# Reshaping a nanobody against a Peribacillus acylphosphatase

This site on acylphosphatase from Peribacillus sets a mixed chemical problem. A helix lies beside a β-strand, and greasy side chains sit among acidic, basic and neutral polar ones. A binder must cover the hydrophobic surface without leaving charges or hydrogen-bonding groups buried and unpartnered.

Target sequence: MIKRYIITITGSVQGVGYRSFTASAAVELGIRGNVHNNIDGSVQVIIETEETTYQSLLTKLMKGPPFSKVDKLDCRVEEASGEFHYILTRTP

The binder is a nanobody (VHH) of 119 residues, numbered sequentially along the chain rather than by an antibody scheme.

Starting design: QVKLQESGGGLVQPGGSLRLSCASSVPLSRIPLSGWYRQAPGKQRELVAGIARDGRTYYADSVKGRFTISRDDAKNTVFLQMNSLTTEDTAVYYCNALVELGLDQRLYWGQGTQVTVSS

Computed backbone of the complex, before any changes:
């Protein structure tokens, strides 16, 4: 079952290649969605995928790229909207 | 208040075994994903093993065949069995858990337990 996962990652995660790292992982896993930097310094990842694929992405995101540090991770789970037609993309 | 408490670390000789425990203050039925990570001095924290509520497991290549992650819902505990230890396994080991809070999921970390492999 496809769900919508709204993931907020807090820590040393901006300016360290975290969005590019996330996009590469999403391509590898075939995940549709979006990643962007929030003004407060967190990274937001919004995806629509199955739970097992979401969990695979999380194991990668909890490590992150070199020089990153994940202090907190929160996820809101919602019904999928079907809005994402492309593999995960970065937005500024 | 969610708490994770690691135990079972210590000093062991190369080739030896240790079993790490991560006791959870909440039922494991509320934990869709849990795992063990480790950090050696001067290195980034890395995945060792993960386990999902449906029983699916994840292992780093460096530990495959030597380490086994498991969960015991009756004890509210996630275990890491570590066999054939080498000095390269020396690190602080941390458990984590993604805990369901209604429709939200939140990541919690334990405080860590030291594993030292030396002759």
């Amino acid at each position: 079952m496809i769900k919508r996962y709204i993931i907020t990652i807090t820590g040393s995660v901006q300016g360290v290649g975290y969005r590019s790292f996330t996009a590469s992982a999403a391509v590898e896993l075939g995940i549709r969605g979006n990643v962007h930097n929030n003004i407060d310094g967190s990274v937001q990842v919004i995806i629509e995928t199955e739970e097992t694929t979401y969990q695979s992405l999380l194991t990668k995101l909890m490590k992150g790229p070199p020089f990153s540090k994940v202090d907190k991770l929160d996820c809101r789970v919602e019904e999928a909207s079907g809005e994402f037609h492309y593999i995960l993309t970065r937005t500024p | 208040q969610v708490k994770l408490q690691e135990s079972g670390g210590g000093l062991v000789q190369p080739g030896g075994s240790l079993r790490l425990s991560c006791a959870s203050s909440v039922p494991l039925s509320r934990i869709p994903l849990s795992g063990w990570y480790r950090q050696a001095p001067g290195k980034q924290r890395e995945l060792v093993a993960g386990i999902a509520r449906d029983g699916r497991t994840y292992y780093a290549d460096s530990v495959k065949g030597r380490f086994t992650i498991s969960r015991d819902d009756a004890k509210n505990t996630v275990f890491l069995q570590m066999n054939s230890l080498t000095t390269e396994d020396t690190a602080v080991y941390y458990c984590n858990a993604l805990v369901e809070l209604g429709l939200d999921q939140r990541l919690y970390w334990g405080q860590g337990t030291q594993v030292t492999v030396s002759s």

All structures and outcomes here are computed predictions, not laboratory measurements.

In the starting model, the binder's CDR3 loop runs along the target strand, pairing backbone to backbone with target L73, C75 and V77. CDR1 and CDR2 face the helix around target T52 to T59, while framework residues reach target M62 and the loop beyond it. Each candidate is made from the baseline, the best design so far, and compared with it. Mutations always refer to the binder.

## 1. L33→Q + D104→T

L33 in CDR1 rests against target Q55 and L58, and D104 in CDR3 forms a salt bridge with target R76. The candidate underperforms in silico by a wide margin.

Q33 keeps the leucine's neighbors and adds hydrogen bonds to target T59 and the Q55 backbone, but T104 only grazes the strand. Binder P32 and Q44 also lose contacts. A polar amide beside target L58 and the missing salt bridge are both plausible costs, and this pair cannot separate them.

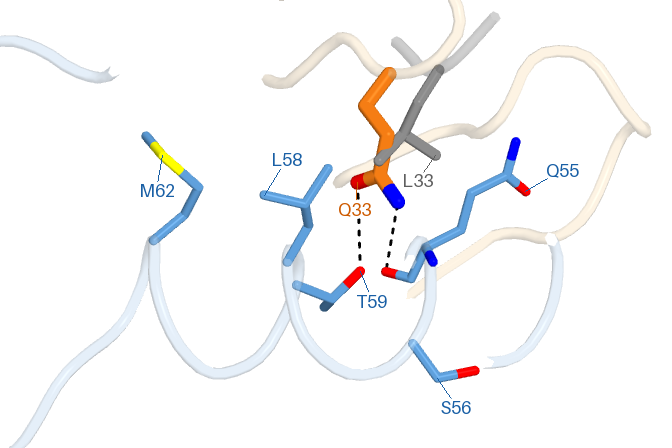
L33→Q beside target Q55, S56, L58, T59 and M62, with the old side chain in gray, the new one in orange and target residues in blue. Each close-up shows one of several predicted models, with close polar atoms joined by dashes; some don't hold up in repeat predictions, and the text doesn't count them.

## 2. Q105→G

Q105 in CDR3 hydrogen-bonds to target Y54, lies against V77 and pairs its backbone with C75. With glycine here, the design falls far below the baseline.

The model cannot settle on a reliable binding arrangement. Glycine removes the side chain that reaches Y54 and makes the backbone more flexible, and either change could loosen the strand pairing.

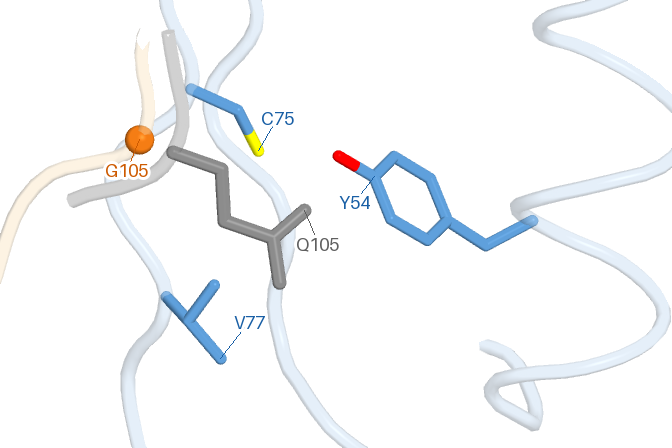
Q105→G, with the variant laid onto the earlier design's pose, near target Y54, C75 and V77.

## 3. R106→V

R106 in CDR3 lies along target D74 and forms a salt bridge with it. The valine candidate underperforms in silico.

V106 hardly reaches target L73 or D74. Valine generally suits β-strands, but it is short and uncharged, so the likely cost is an aspartate left without its positive partner.

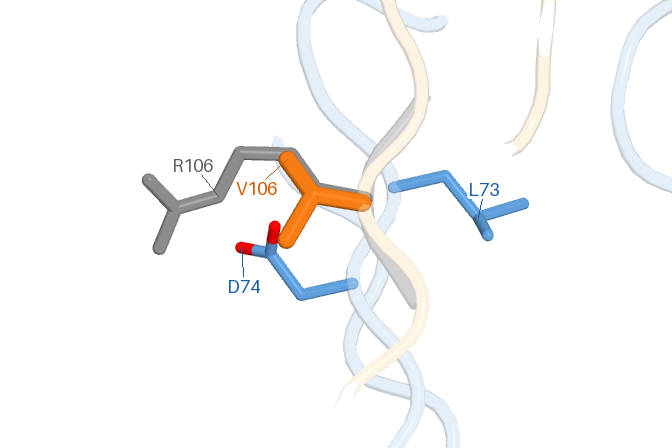
R106→V next to target L73 and D74.

## 4. D104→L

D104 touches target R76 and pairs with its charge. Leucine in its place outperforms the starting design in silico, and this candidate becomes the baseline.

The salt bridge is gone, and L104 leans against target D74 instead. Exposed salt bridges often contribute little, because water already satisfies both partners. Leucine may offer useful surface contact while also removing a negative charge from the neighborhood of D74.

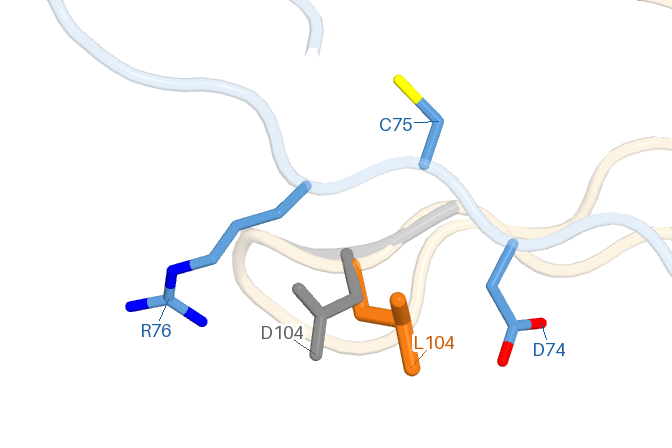
D104→L among target D74, C75 and R76.

## 5. L104→I + Q105→R

L104 contacts target D74, while Q105 engages target Y54, C75 and V77. Changing both leaves the candidate far behind the baseline.

No dependable pose emerges. Arginine may be too long or too charged for the glutamine's place, and isoleucine branches closer to the backbone than leucine does. The earlier glycine result casts suspicion on position 105, but neither mutation is isolated here.

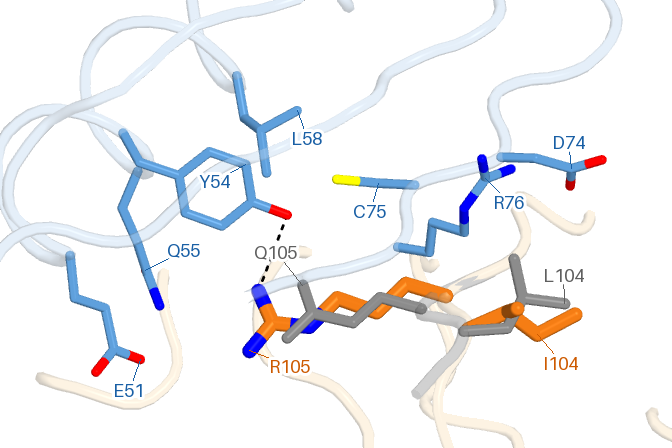
L104→I + Q105→R with target E51, Y54, Q55, L58, D74, C75 and R76.

## 6. T57→I

T57 in CDR2 makes no consistent contact with the target. In silico, the isoleucine version underperforms.

I57 does not engage the target either, but contacts shift elsewhere. Binder P32 and L33 lose their hold on target Q55, while binder R53 gains a salt bridge to target E51. The effect may pass through the shape of the loop, though the contacts give no clear explanation.

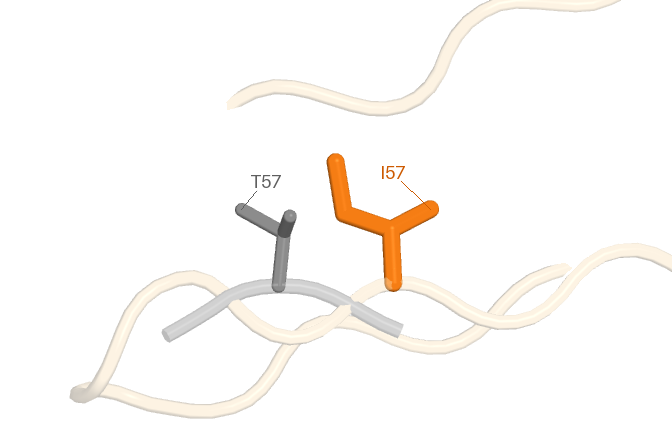
T57→I, with no target residue close enough to be drawn.

## 7. R106→L

R106 still forms its salt bridge with target D74 in the current baseline. Substituting leucine produces a large drop.

L106 does lie against D74, and binder L104 moves from that aspartate to target R76. Contact alone therefore seems insufficient at position 106. As with valine, the probable problem is a hydrocarbon facing a carboxylate whose charge it cannot balance.

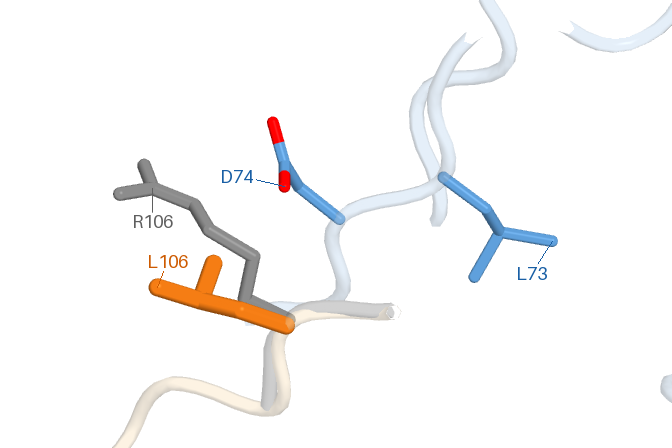
R106→L next to target L73 and D74.

## 8. Y58→R + L98→I

In this baseline, Y58 in CDR2 rests on target S56, and L98 in CDR3 only brushes target Y54, L58 and L73. Together, the mutations underperform in silico.

R58 contacts target T59, I98 settles against target L58 and M62, and binder P32 loses its backbone hydrogen bond to target Q55. The isoleucine's new contacts look chemically suitable, so the long, charged arginine may be the liability, although this candidate alone cannot show that.

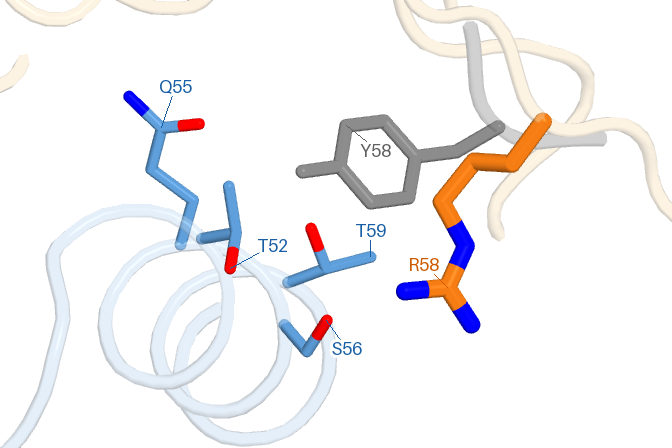
Y58→R near target T52, Q55, S56 and T59.

## 9. L104→G

L104 leans on target D74. Removing its side chain makes the design underperform heavily.

G104 scarcely meets target C75 and R76, and binder Q105 loses contact with target V77. Glycine removes the original negative charge just as leucine does, so charge removal is not enough. Position 104 probably needs a side chain to keep this stretch of CDR3 in shape.

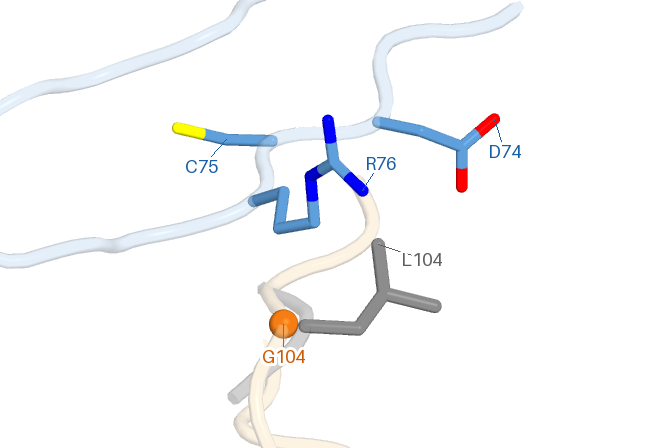
L104→G among target D74, C75 and R76.

## 10. Y58→N + L98→I

Again, Y58 starts against target S56, and L98 is only loosely in touch with target Y54, L58 and L73. This pairing outperforms in silico, and both mutations join D104→L in the baseline.

I98 fits against target L58, M62 and L73, while N58 just skims target T59. Framework R45 gains a salt bridge to target D71, though it also approaches the like-charged K69. Binder P32 and L33 lose contacts with target Q55.

Candidate 8 differs only at position 58, so asparagine is favored over arginine there, perhaps because a small, neutral side chain lets the surfaces settle together. The isoleucine's own contribution remains unknown.

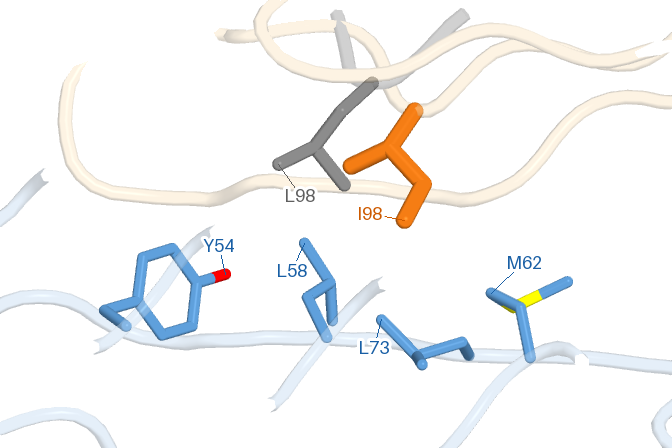
L98→I with target Y54, L58, M62 and L73.

## 11. L33→S + R53→N

L33 touches target L58, and R53 in CDR2 now forms a salt bridge with target E51. The double mutant does far worse than the baseline.

Its placement on the target becomes uncertain. Serine gives up hydrophobic bulk and asparagine gives up charge, so either could be responsible. Both polar replacements of L33 have come in poorly performing candidates, each with a second mutation.

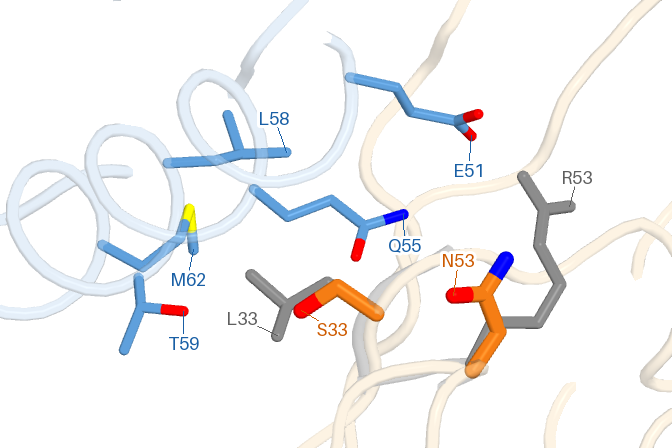
L33→S + R53→N, with the variant laid onto the earlier design's pose, near target E51, Q55, L58, T59 and M62.

## 12. L103→M

L103 in CDR3 hydrogen-bonds to target V77, backbone to backbone. Methionine performs about as well in silico, and the baseline keeps leucine.

M103 preserves the pairing and adds side-chain contact with V77. That extra contact brings no evident benefit, which suggests that the backbone does most of the work here.

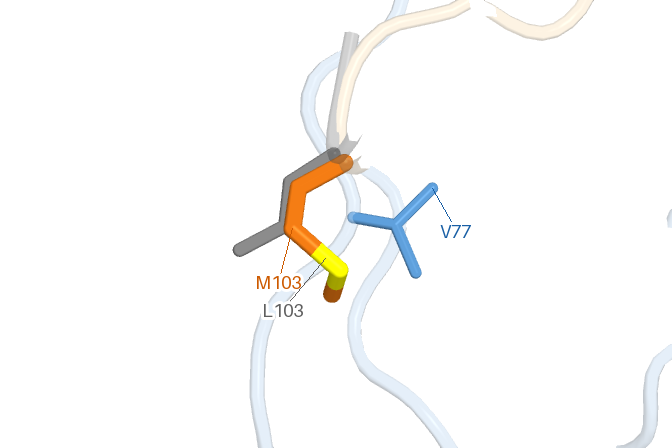
L103→M beside target V77.

## 13. L107→V

L107 in CDR3 nestles against target M62, K72 and L73 and pairs its backbone with L73. Shortening it to valine sets the design far back.

V107 retains the backbone bond and the contacts with K72 and L73, but no longer reaches M62. Leucine appears to bridge the target's strand and helix, and the shorter side chain probably leaves a gap.

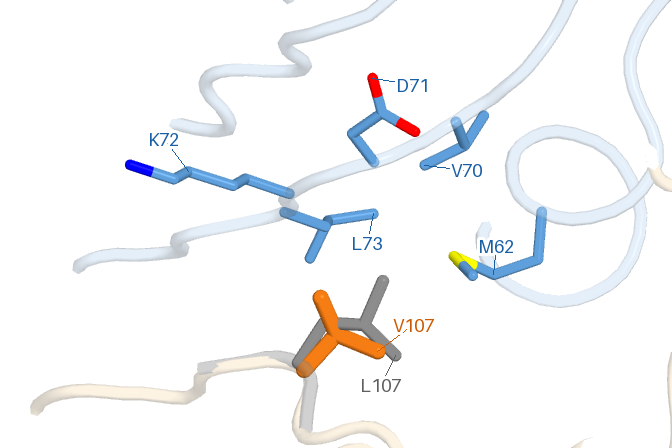
L107→V with target M62, V70, D71, K72 and L73.

## 14. L107→Y

L107 spans the space between target M62 and the strand at K72 and L73. The tyrosine candidate underperforms sharply in silico.

The model finds no convincing way to dock it. A rigid ring may be too large for this space, and its hydroxyl would bring a polar group into largely greasy surroundings.

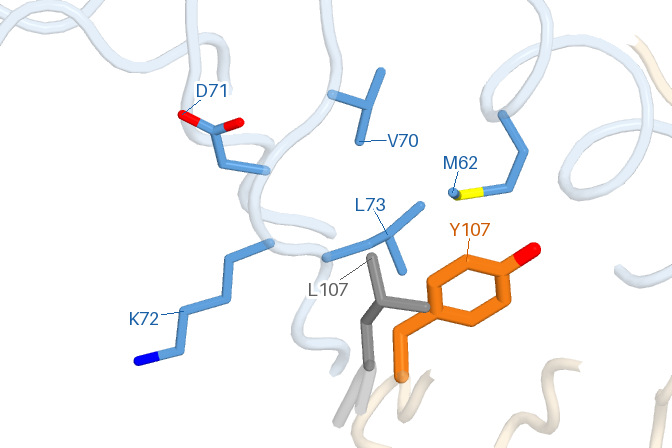
L107→Y with target M62, V70, D71, K72 and L73.

## 15. D54→E + L107→F

D54 in CDR2 lies at the fringe of target T52 and Q55, and L107 contacts target M62, K72 and L73. The combination ends up far below the baseline.

E54 has no lasting contact. F107 keeps the backbone pairing and touches target L58, M62 and L73, while binder R45 loses its contacts with target K69 and V70. The ring may fit only by shifting the framework. That would agree with the tyrosine result, though a role for E54 cannot be excluded.

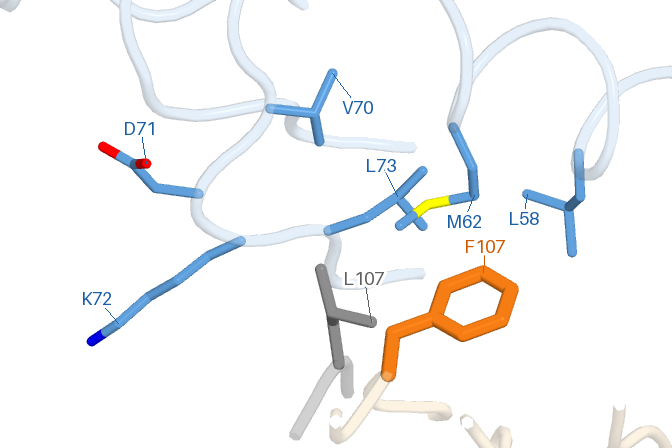
L107→F with target L58, M62, V70, D71, K72 and L73.

## 16. R106→K

R106 lies against target D74 in a salt bridge. Lysine leaves performance essentially unchanged, so arginine stays.

K106 makes only glancing contact with target L73 and D74, while binder L104 and Q105 gain contacts along the strand. Lysine is tolerated without a close salt bridge, whereas valine and leucine underperform. A positive charge near D74 may thus matter more than its exact geometry.

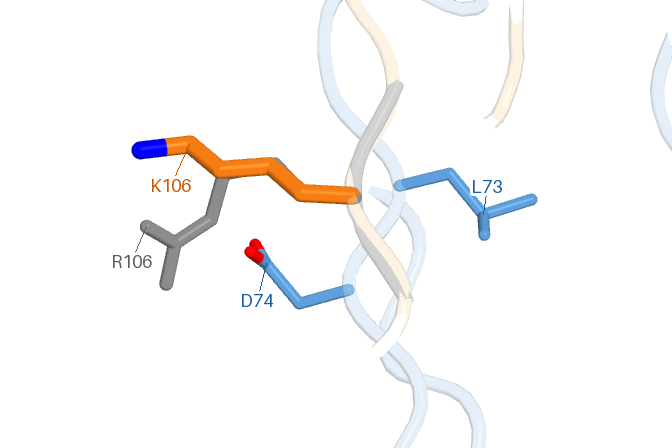
R106→K next to target L73 and D74.

## 17. D54→N + L104→D

D54 sits just within reach of target T52 and Q55, and L104 now only grazes target D74 and C75. The candidate roughly matches the baseline in silico and is not carried forward.

N54 remains peripheral, and D104 restores the salt bridge to target R76. Binder R106 loses some contact with target D74, and binder R56 loses a hydrogen bond to target S56. Leucine's earlier advantage may depend on the surrounding sequence, or N54 may offset a cost of the aspartate.

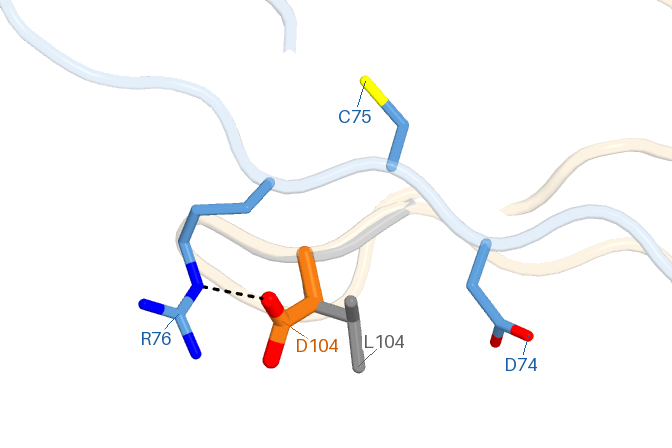
L104→D among target D74, C75 and R76.

## 18. P32→V + A52→V

P32 in CDR1 and A52 in CDR2 each make only faint contact with target Q55. With valine at both positions, the candidate outperforms in silico and becomes the baseline.

Both valines now press against Q55. Although glutamine has a polar tip, its stem offers hydrocarbon surface that compact, branched side chains can cover. Replacing proline may also change the shape of CDR1. The gain belongs to the pair, since neither mutation is tested alone.

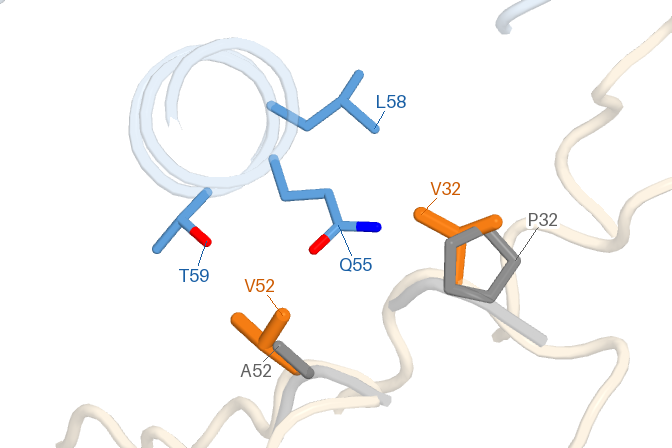
P32→V + A52→V around target Q55, L58 and T59.

## 19. L103→F

L103 pairs its backbone with target V77. Phenylalanine makes no appreciable difference, and leucine is retained.

F103 keeps the hydrogen bond without adding steady side-chain contact. Together with the methionine result, this suggests that position 103 accepts varied hydrophobic side chains while the strand pairing holds.

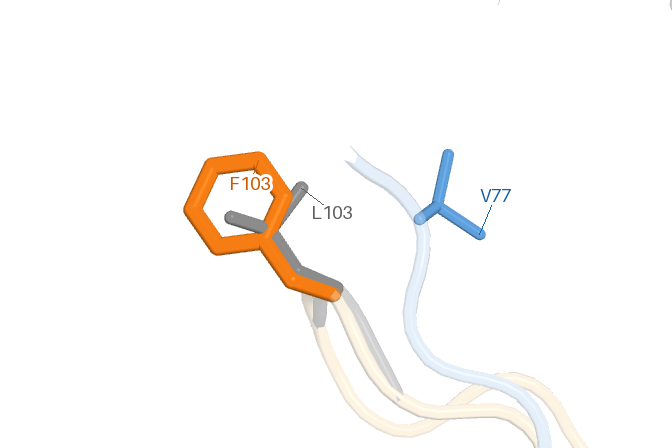
L103→F beside target V77.

## What this target wants from a binder

The best design overall is candidate 18, which carries P32→V + A52→V + Y58→N + L98→I + D104→L. It far outperforms the starting design in silico, and its interface is predicted with confidence.

Final design: QVKLQESGGGLVQPGGSLRLSCASSVPLSRIVLSGWYRQAPGKQRELVAGIVRDGRTNYADSVKGRFTISRDDAKNTVFLQMNSLTTEDTAVYYCNAIVELGLLQRLYWGQGTQVTVSS

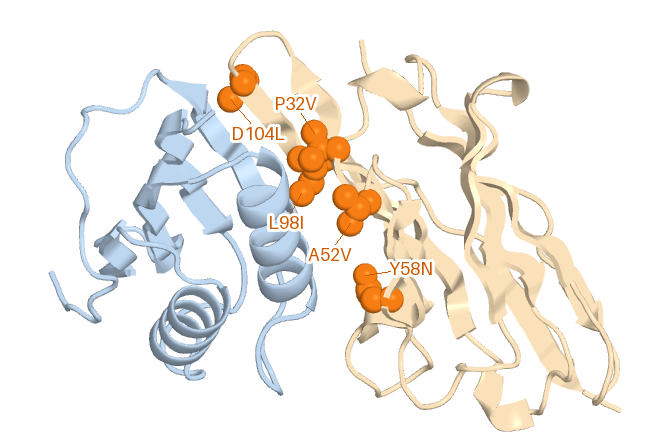
The whole final complex, with the target in pale blue, the binder in pale orange and side chains that differ from the start as orange spheres.

The predictions favor a CDR3 that pairs with the target strand through the backbones of binder residues 103, 105 and 107. Along it, they favor glutamine at 105 to reach target Y54, a positive charge at 106 near target D74, and leucine at 107 to span target M62 and L73. Position 103 is permissive among the hydrophobic residues tried. Leucine helps at 104, although aspartate is competitive in a later combination.

Against the helix, the favored design places binder L33 and I98 on the hydrophobic patch around target L58 and M62, valines at 32 and 52 against target Q55, and a small, neutral residue at 58. These preferences rest on paired mutations and are less certain individually. Binder R53 and R45 add modelled salt bridges to target E51 and D71.

The predictions argue against glycine at 104 or 105, hydrophobic replacements at 106, a shorter or aromatic side chain at 107, and isoleucine at 57. More tentatively, they discourage polar residues at 33 and arginine at 58 or 105.